Q: A tryptophan beside a run of asparagines marks this site on an archaeal DNA-binding protein. The binder is a nanobody, and both chains are numbered sequentially, without an antibody scheme.

Target: MDISDITKDSESVSVSAHVVEVGEPRTINTKFGPRDVADAVIEDKTGRINLTLWQEKIDEVKNAKKVEIENAYVREWNNNLSLNFSKNSTLKCVNDGEDEKETTE

Starting nanobody: QVQLVESGGGLVQVGGSLRLSCVVSGSFFSVNAVGWYRQAPGKRREMVADISSGGSTNYAGSVKGRFTISRDNAKKTSYLQMNNVKPEDTGVYYCRLENFGGYWGQGTQVTVSS

In silico complex, binder last:
């Protein structure tokens, strides 16, 4: 779906987007103990949205040019929307030069 | 790293006007709300105003009708226009990026003199 279609009521969001920026990681205390978290911004042709990254996903997305996300959920915070991963979510990262699909001439 | 830098504070006379600015580095500004907060000596930090990424505003009752929050996404800047200032507006003013973890500026002092 397009980023511009995402609302606070969206369920099971799937997007393909470019990674614009991954912020500095920080450690916060959660009910499951200390966890690393970073904010990121992703973009498609329709808009930009926040993406919250936990633990190993921080470095995976930081090193990627594009992400393909399936079954993310939306979290609203002071009218900010952020995509978040659940146990049912998938993340595929695409590096530079991996989207070559040129037809032969 | 996200950094927020407030400016425009200073001395202002009762009934006067002052405009504060908050410049946000990086790419997070356009997708997040910005809040302005203040802290008077001996008091807790309190919300003054916020503005969503889409431009919707909220104000504390004590400043409604006197202060105006705005944003310029191209300049990654939020403004707080303070009009008809009162002695109780004295304090350190902070901007905050209202994302999940929250990022704060260093603050700018506003002093209202009689």
């Amino acid at each position: 779906m397009d980023i511009s279609d995402i609302t606070k009521d969206s369920e099971s969001v799937s997007v393909s987007a470019h990674v614009v920026e991954v912020g500095e990681p920080r450690t916060i205390n959660t009910k499951f103990g200390p966890r690393d978290v970073a904010d990121a911004v992703i973009e498609d042709k329709t808009g930009r949205i926040n993406l919250t990254l936990w633990q190993e996903k921080i470095d995976e997305v930081k090193n990627a040019k594009k992400v393909e996300i399936e079954n993310a959920y939306v979290r609203e915070w002071n009218n900010n929307l952020s995509l978040n991963f659940s146990k049912n979510s998938t993340l595929k990262c695409v590096n530079d030069g991996e989207d070559e699909k040129e037809t032969t001439e | 790293q996200v950094q927020l830098v407030e400016s425009g504070g200073g001395l202002v006379q009762v009934g006067g006007s002052l405009r504060l600015s908050c410049v946000v580095s990086g790419s997070f500004f356009s997708v997040n709300a910005v809040g302005w907060y203040r802290q008077a000596p001996g008091k807790r930090r309190e919300m003054v105003a916020d503005i969503s990424s889409g431009g919707s505003t909220n104000y504390a009752g004590s400043v409604k009708g006197r202060f105006t929050i705005s944003r310029d996404n191209a300049k990654k800047t939020s403004y707080l226009q303070m009009n008809n200032v009162k002695p109780e507006d004295t304090g350190v003013y902070y901007c905050r990026l209202e994302n999940f973890g929250g990022y704060w500026g260093q603050g700018t002092q506003v002093t209202v003199s009689s």

How do they meet?

A: The nanobody's CDR1 lies across target strands bearing E21, D39, V41 and N50, and reaches loop residue N80. CDR3 meets a largely nonpolar patch around the target's I28, W54 and W77. All structures and binding effects here come from computation, and none from experiment. Each step alters the template, the best design so far.

Q: What does F28L do? This CDR1 phenylalanine rests against the target's E21, G23, D39, A40 and V41.

A: It is predicted to strengthen binding, and joins the template. Leucine keeps D39, A40 and V41, and its backbone hydrogen-bonds to E21. Nearby, the binder's V31 reaches V41 and trades a backbone bond to N50 for one to N80. A smaller nonpolar side chain may let the loop settle better.

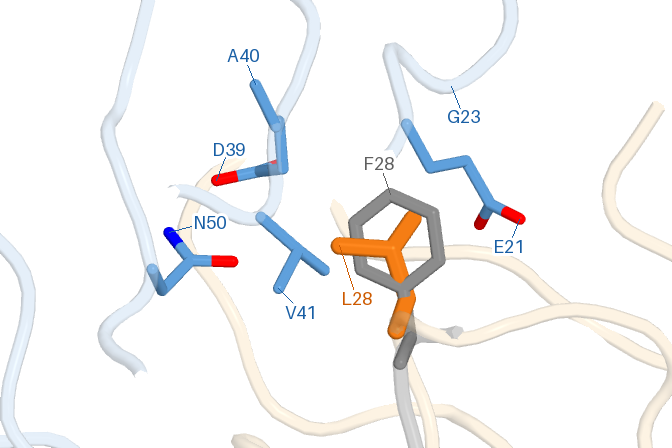
F28L beside E21, D39, A40 and V41, with the old side chain gray, the new one orange and target residues blue. Only one of the repeated predictions is pictured each time, with dashes for its possible hydrogen bonds; the text follows the consensus of the predictions, so the two can differ.

Q: What about V31T with G101Y? V31 in CDR1 touches the target's V41, R48, I49 and N50, while G101 in CDR3 grazes R26 and I28.

A: The pair is far less likely to bind, by the model, and has no reliable placement. Threonine puts a hydroxyl among partly nonpolar neighbors, and tyrosine may crowd CDR3. Either could be responsible.

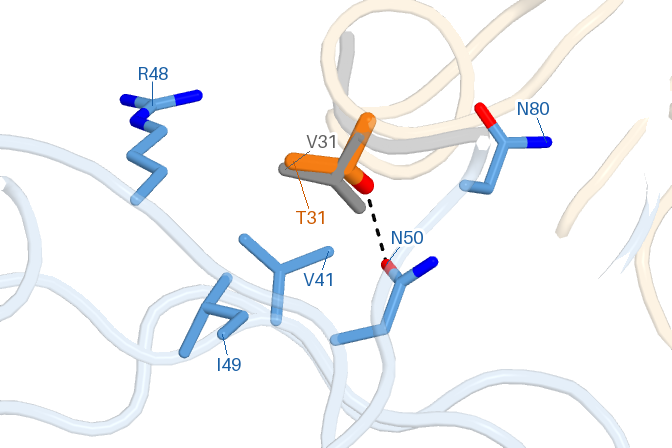
V31T with the target's V41, R48, I49, N50 and N80.

Q: And G26H, where the CDR1 glycine only brushes the target's E21?

A: Predicted binding weakens. Histidine touches E21 and G23 and hydrogen-bonds to E21 and the V22 backbone, while the binder's L28 loses its bond to E21. The added contacts don't explain the decline; perhaps the loop needs glycine's flexibility.

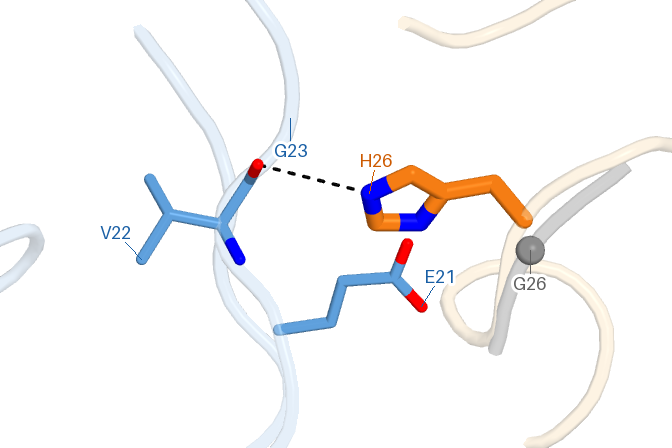
G26H beside the target's E21, V22 and G23.

Q: How do E98D and Y103T fare in CDR3? E98 leans on the target's N78. Y103 covers G23, E24, R26 and D39, hydrogen-bonding to the E24 and D39 backbones.

A: Together they are predicted to weaken binding greatly, leaving no trustworthy complex. Threonine probably cannot span tyrosine's footprint, though the shorter reach of aspartate may matter too.

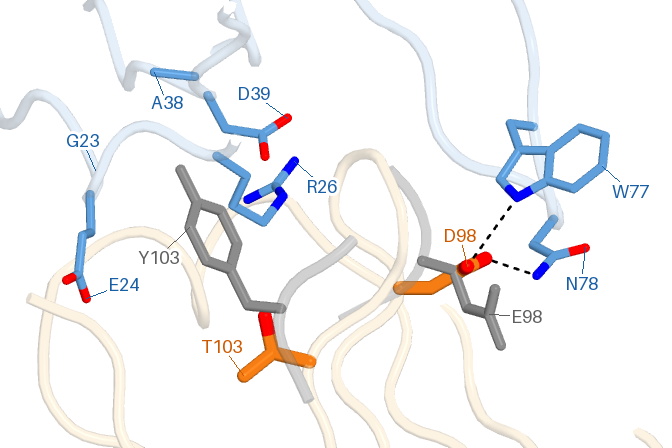
Y103T and E98D with the target's E24, R26, D39 and N78.

Q: Suppose Y103T comes with L28E, replacing the leucine that lies on the target's D39, A40 and V41?

A: By the model, this design is much less likely to bind, and its position is uncertain. Glutamate would bring negative charge near the target's E21 and D39, but the tyrosine is also gone, so the effects can't be separated.

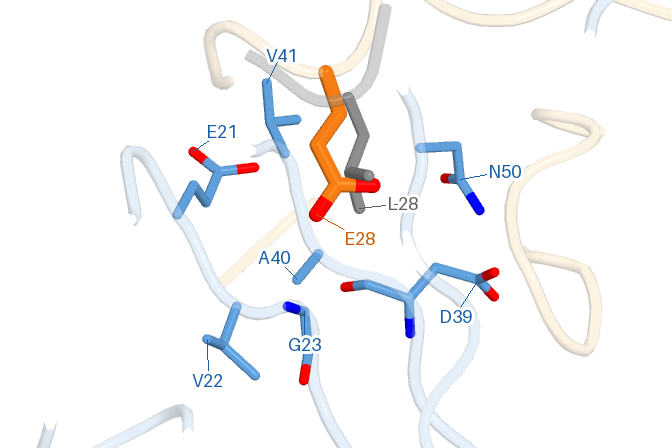
L28E laid onto the earlier design's pose, near E21, D39, A40 and V41.

Q: What happens with S52T? This CDR2 serine sits against the target's N79.

A: A large weakening of binding is predicted, with no dependable pose. Threonine adds only a methyl group, which suggests little room for branching beside the asparagine loop.

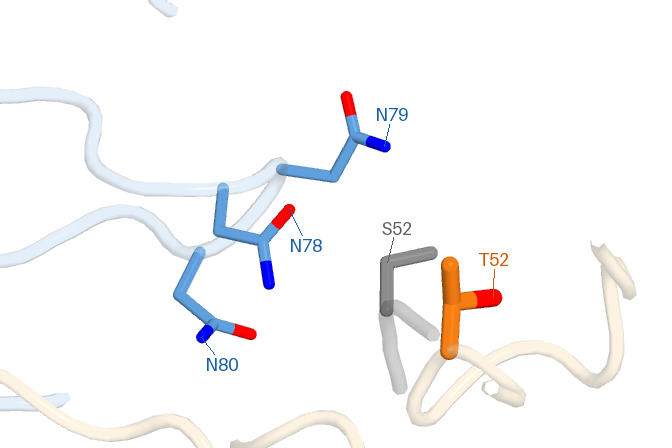
S52T beside the target's N78, N79 and N80.

Q: Take S27D with F100L. S27 in CDR1 touches the target's E21 and bonds to it through its backbone; F100 in CDR3 contacts I28 and W54.

A: This design is more likely to bind, by the model, and both replacements enter the template. D27 keeps the backbone bond, touches V20 and forms a salt bridge with R48, although it sits near the like-charged E21. L100 keeps I28 and W54, adds W77 and makes a backbone hydrogen bond to R26. The binder's S30 also bonds to R48. Charge pairing, a better nonpolar fit or both may account for the gain.

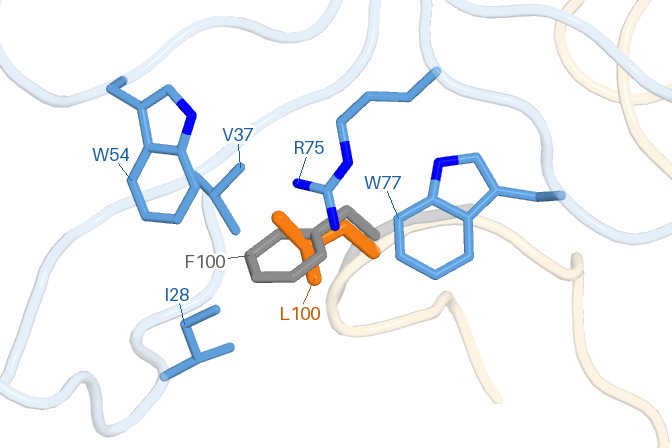
F100L among the target's I28, V37, W54, R75 and W77.

Q: What of N32T, where the CDR1 asparagine hydrogen-bonds to the target's N50?

A: Binding is predicted to weaken. Threonine loses that bond and only skims N80, and other contacts slip, including the bond from the binder's D50 to N78. Asparagine's amide probably reaches a partner that the shorter hydroxyl cannot.

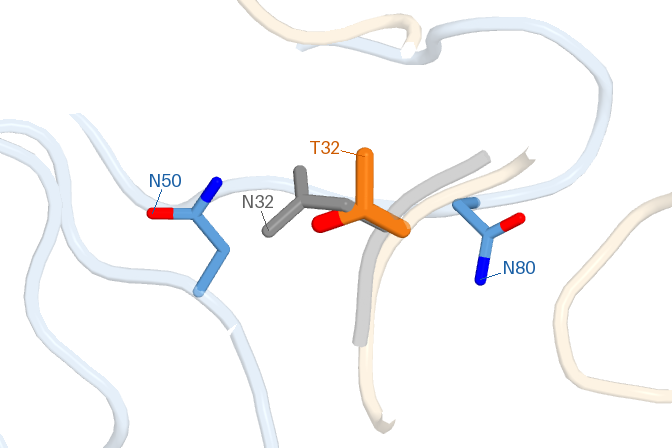
N32T with the target's N50 and N80.

Q: And L28I with N32Y? L28 lies on the target's D39, A40 and V41, and N32 has its bond to N50.

A: The model makes binding far less likely and cannot place the nanobody with confidence. Isoleucine branches nearer the backbone than leucine, and tyrosine is much bulkier than asparagine. Either might unseat CDR1.

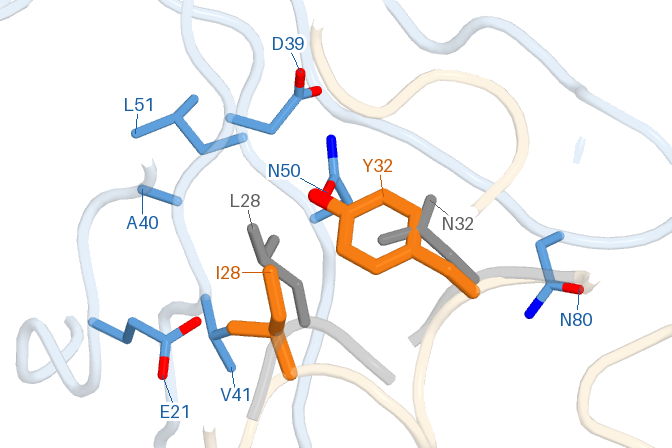
L28I and N32Y laid onto the earlier design's pose, near D39, V41, N50 and N80.

Q: What does S56H do, at a CDR2 serine in faint contact with the target's N79?

A: Predicted binding is about unchanged, so the template keeps serine. Histidine lies against N79 and hydrogen-bonds to it, while the binder's L28 loses its backbone bond to E21. This position seems to have room, but filling it brings no clear benefit.

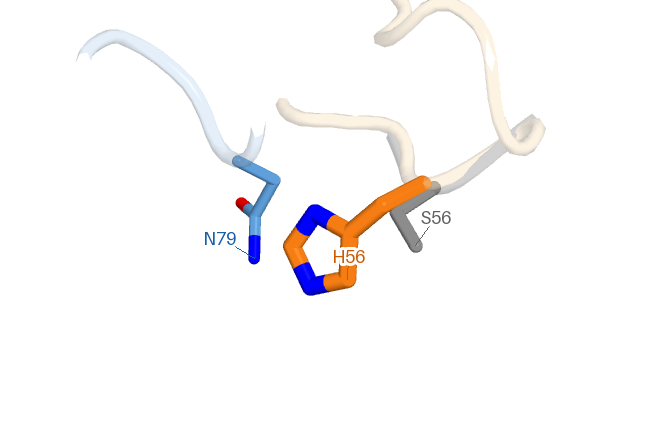
S56H beside the target's N79.

Q: How about D27V with S52A? D27 touches the target's V20 and E21 and pairs with R48; S52 meets N79.

A: They are predicted to weaken binding sharply, and no convincing arrangement emerges. Valine cannot form the salt bridge, and alanine lacks serine's hydroxyl. Which loss matters more is unresolved.

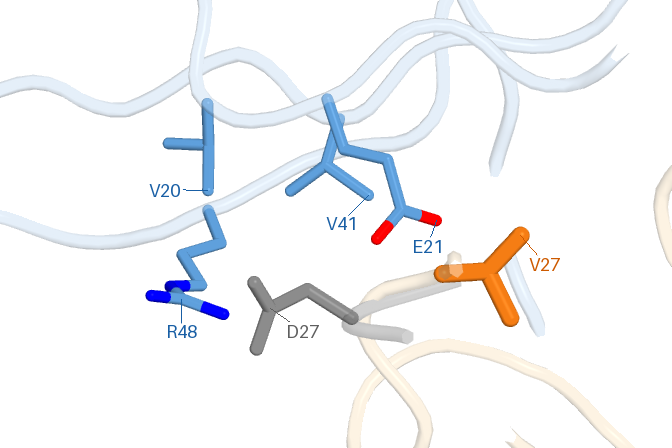
D27V laid onto the earlier design's pose, near V20, E21, V41 and R48.

Q: What does G26H do with D27 next door? The glycine still just brushes the target's E21.

A: The design is less likely to bind, by the model. Histidine again hydrogen-bonds to E21 and the V22 backbone, and L28 again loses its bond to E21. That bond also disappears harmlessly with S56H, so its loss is a doubtful explanation.

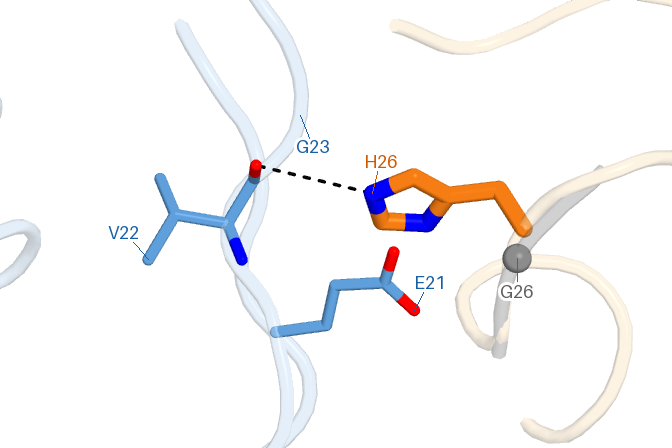
G26H with the target's E21, V22 and G23.

Q: And D50G, at the CDR2 aspartate that hydrogen-bonds to the target's N78?

A: It is predicted to weaken binding. Glycine makes no lasting contact with the target, so the carboxylate probably helps hold the asparagine loop.

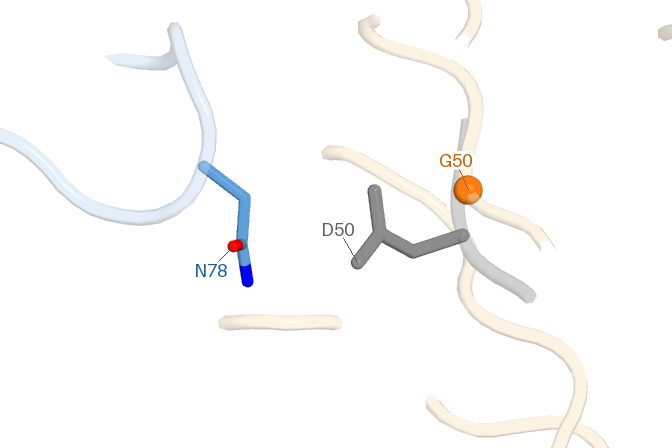
D50G near the target's N78.

Q: What about A33I? This CDR1 alanine bonds to the target's N80 through its backbone.

A: Binding becomes much less likely, by the model, with no credible pose. Isoleucine has the same backbone groups, but its bulk may keep them from approaching N80.

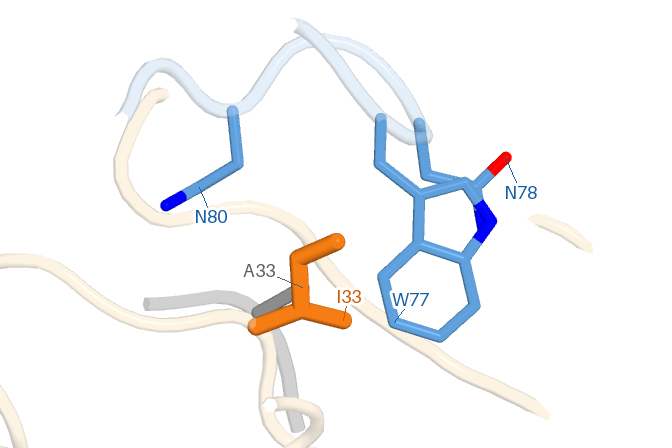
A33I with the target's W77, N78 and N80.

Q: What happens with L28G alone, at the leucine covering the target's D39, A40 and V41?

A: Predicted binding weakens greatly, and the nanobody's placement becomes unreliable. Glycine removes the nonpolar contact and loosens the loop. Since leucine also outperforms phenylalanine, a medium-sized side chain appears to suit this spot.

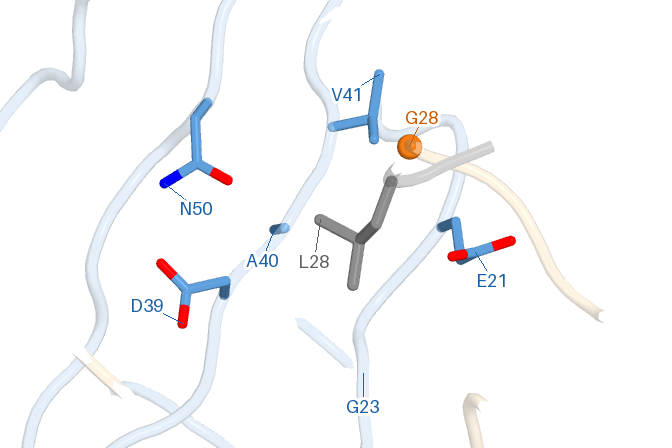
L28G laid onto the earlier design's pose, near D39, A40 and V41.

Q: And L100I? The leucine touches the target's I28, W54 and W77, with a backbone bond to R26.

A: This replacement is predicted to strengthen binding and goes into the template. Isoleucine keeps those nonpolar partners but loses the R26 bond, and backbone bonds from the binder's V2 to E24 and L28 to E21 also go. The framework's Q1 now touches E24. These contacts don't explain the gain; isoleucine's shape may simply fit the tryptophan patch better.

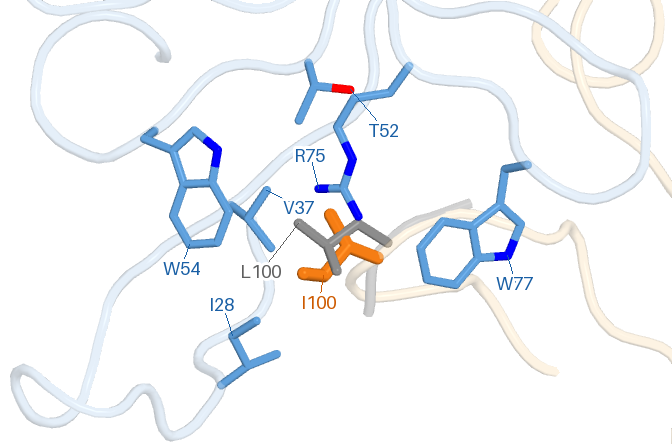
L100I among the target's I28, W54 and W77.

Q: How does G26H fare with I100 in place, the glycine still grazing the target's E21?

A: By the model, it is far less likely to bind. Histidine touches E21 and V22 without hydrogen-bonding to them, and the binder's Y103 loses contact with D39. Forcing a side chain in here may shift the neighboring loops.

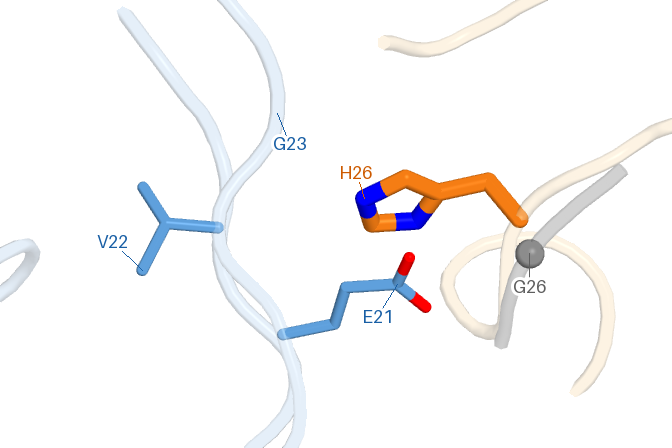
G26H near the target's E21, V22 and G23.

Q: And G26H with G54K? G26 brushes the target's E21, while G54 in CDR2 has no consistent partner.

A: The prediction is for much weaker binding. Histidine hydrogen-bonds to E21 and the V22 backbone, and lysine finds no steady contact. The binder loses its D27–R48 salt bridge, D50–N78 bond and I100–W77 contact. G26H alone already produces a large decline, so lysine's share is unclear.

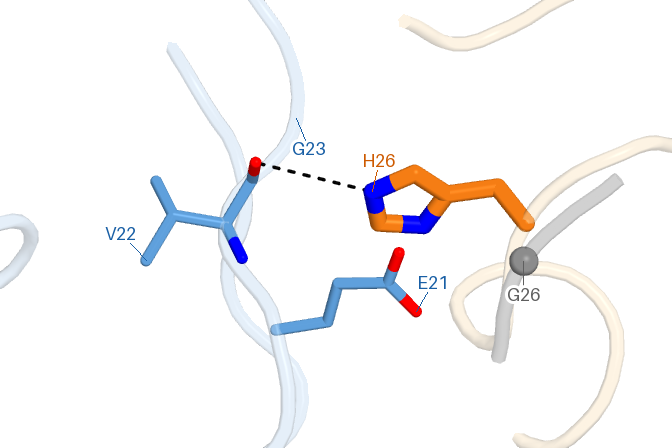
G26H alongside the target's E21, V22 and G23.

Q: Which design comes out best overall?

A: The template carrying S27D, F28L and F100I. By the model, it is far more likely to bind than the start, and its interface is confidently predicted.

Final nanobody: QVQLVESGGGLVQVGGSLRLSCVVSGDLFSVNAVGWYRQAPGKRREMVADISSGGSTNYAGSVKGRFTISRDNAKKTSYLQMNNVKPEDTGVYYCRLENIGGYWGQGTQVTVSS

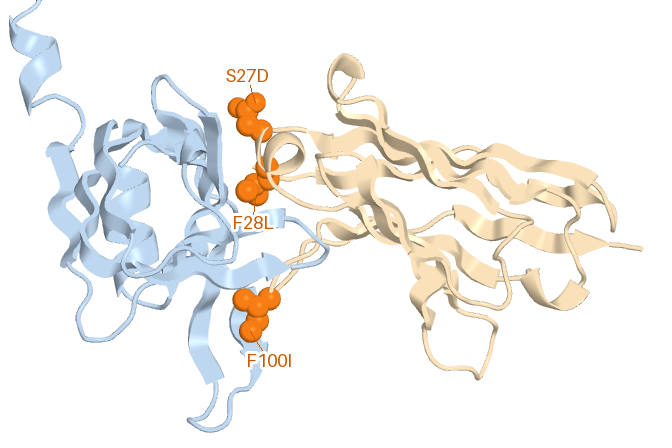
The final complex, with the target pale blue, the binder pale orange and side chains that differ from the start as orange spheres.

Q: What does this target want from a binder?

A: The predictions favor medium-sized nonpolar side chains at two binder positions: leucine at 28, over the target's D39, A40 and V41, and isoleucine at 100, against I28, W54 and W77. They also favor polar partners, with the binder's N32 bonding to the target's N50 and the binder's D50 to N78. Small residues, A33 and S52, suit the approach to the asparagine loop.

The best design also has D27 pairing with the target's R48, V31 against V41 and I49, and Y103 spanning E24, R26 and D39. These are worth keeping, though they only change alongside other replacements, so their individual value is uncertain.

The predictions argue against histidine at binder position 26, glycine at 28 or 50, threonine at 32 or 52, and isoleucine at 33. Fit appears to matter more here than added hydrogen bonds, which bring no predicted gain at 26 or 56.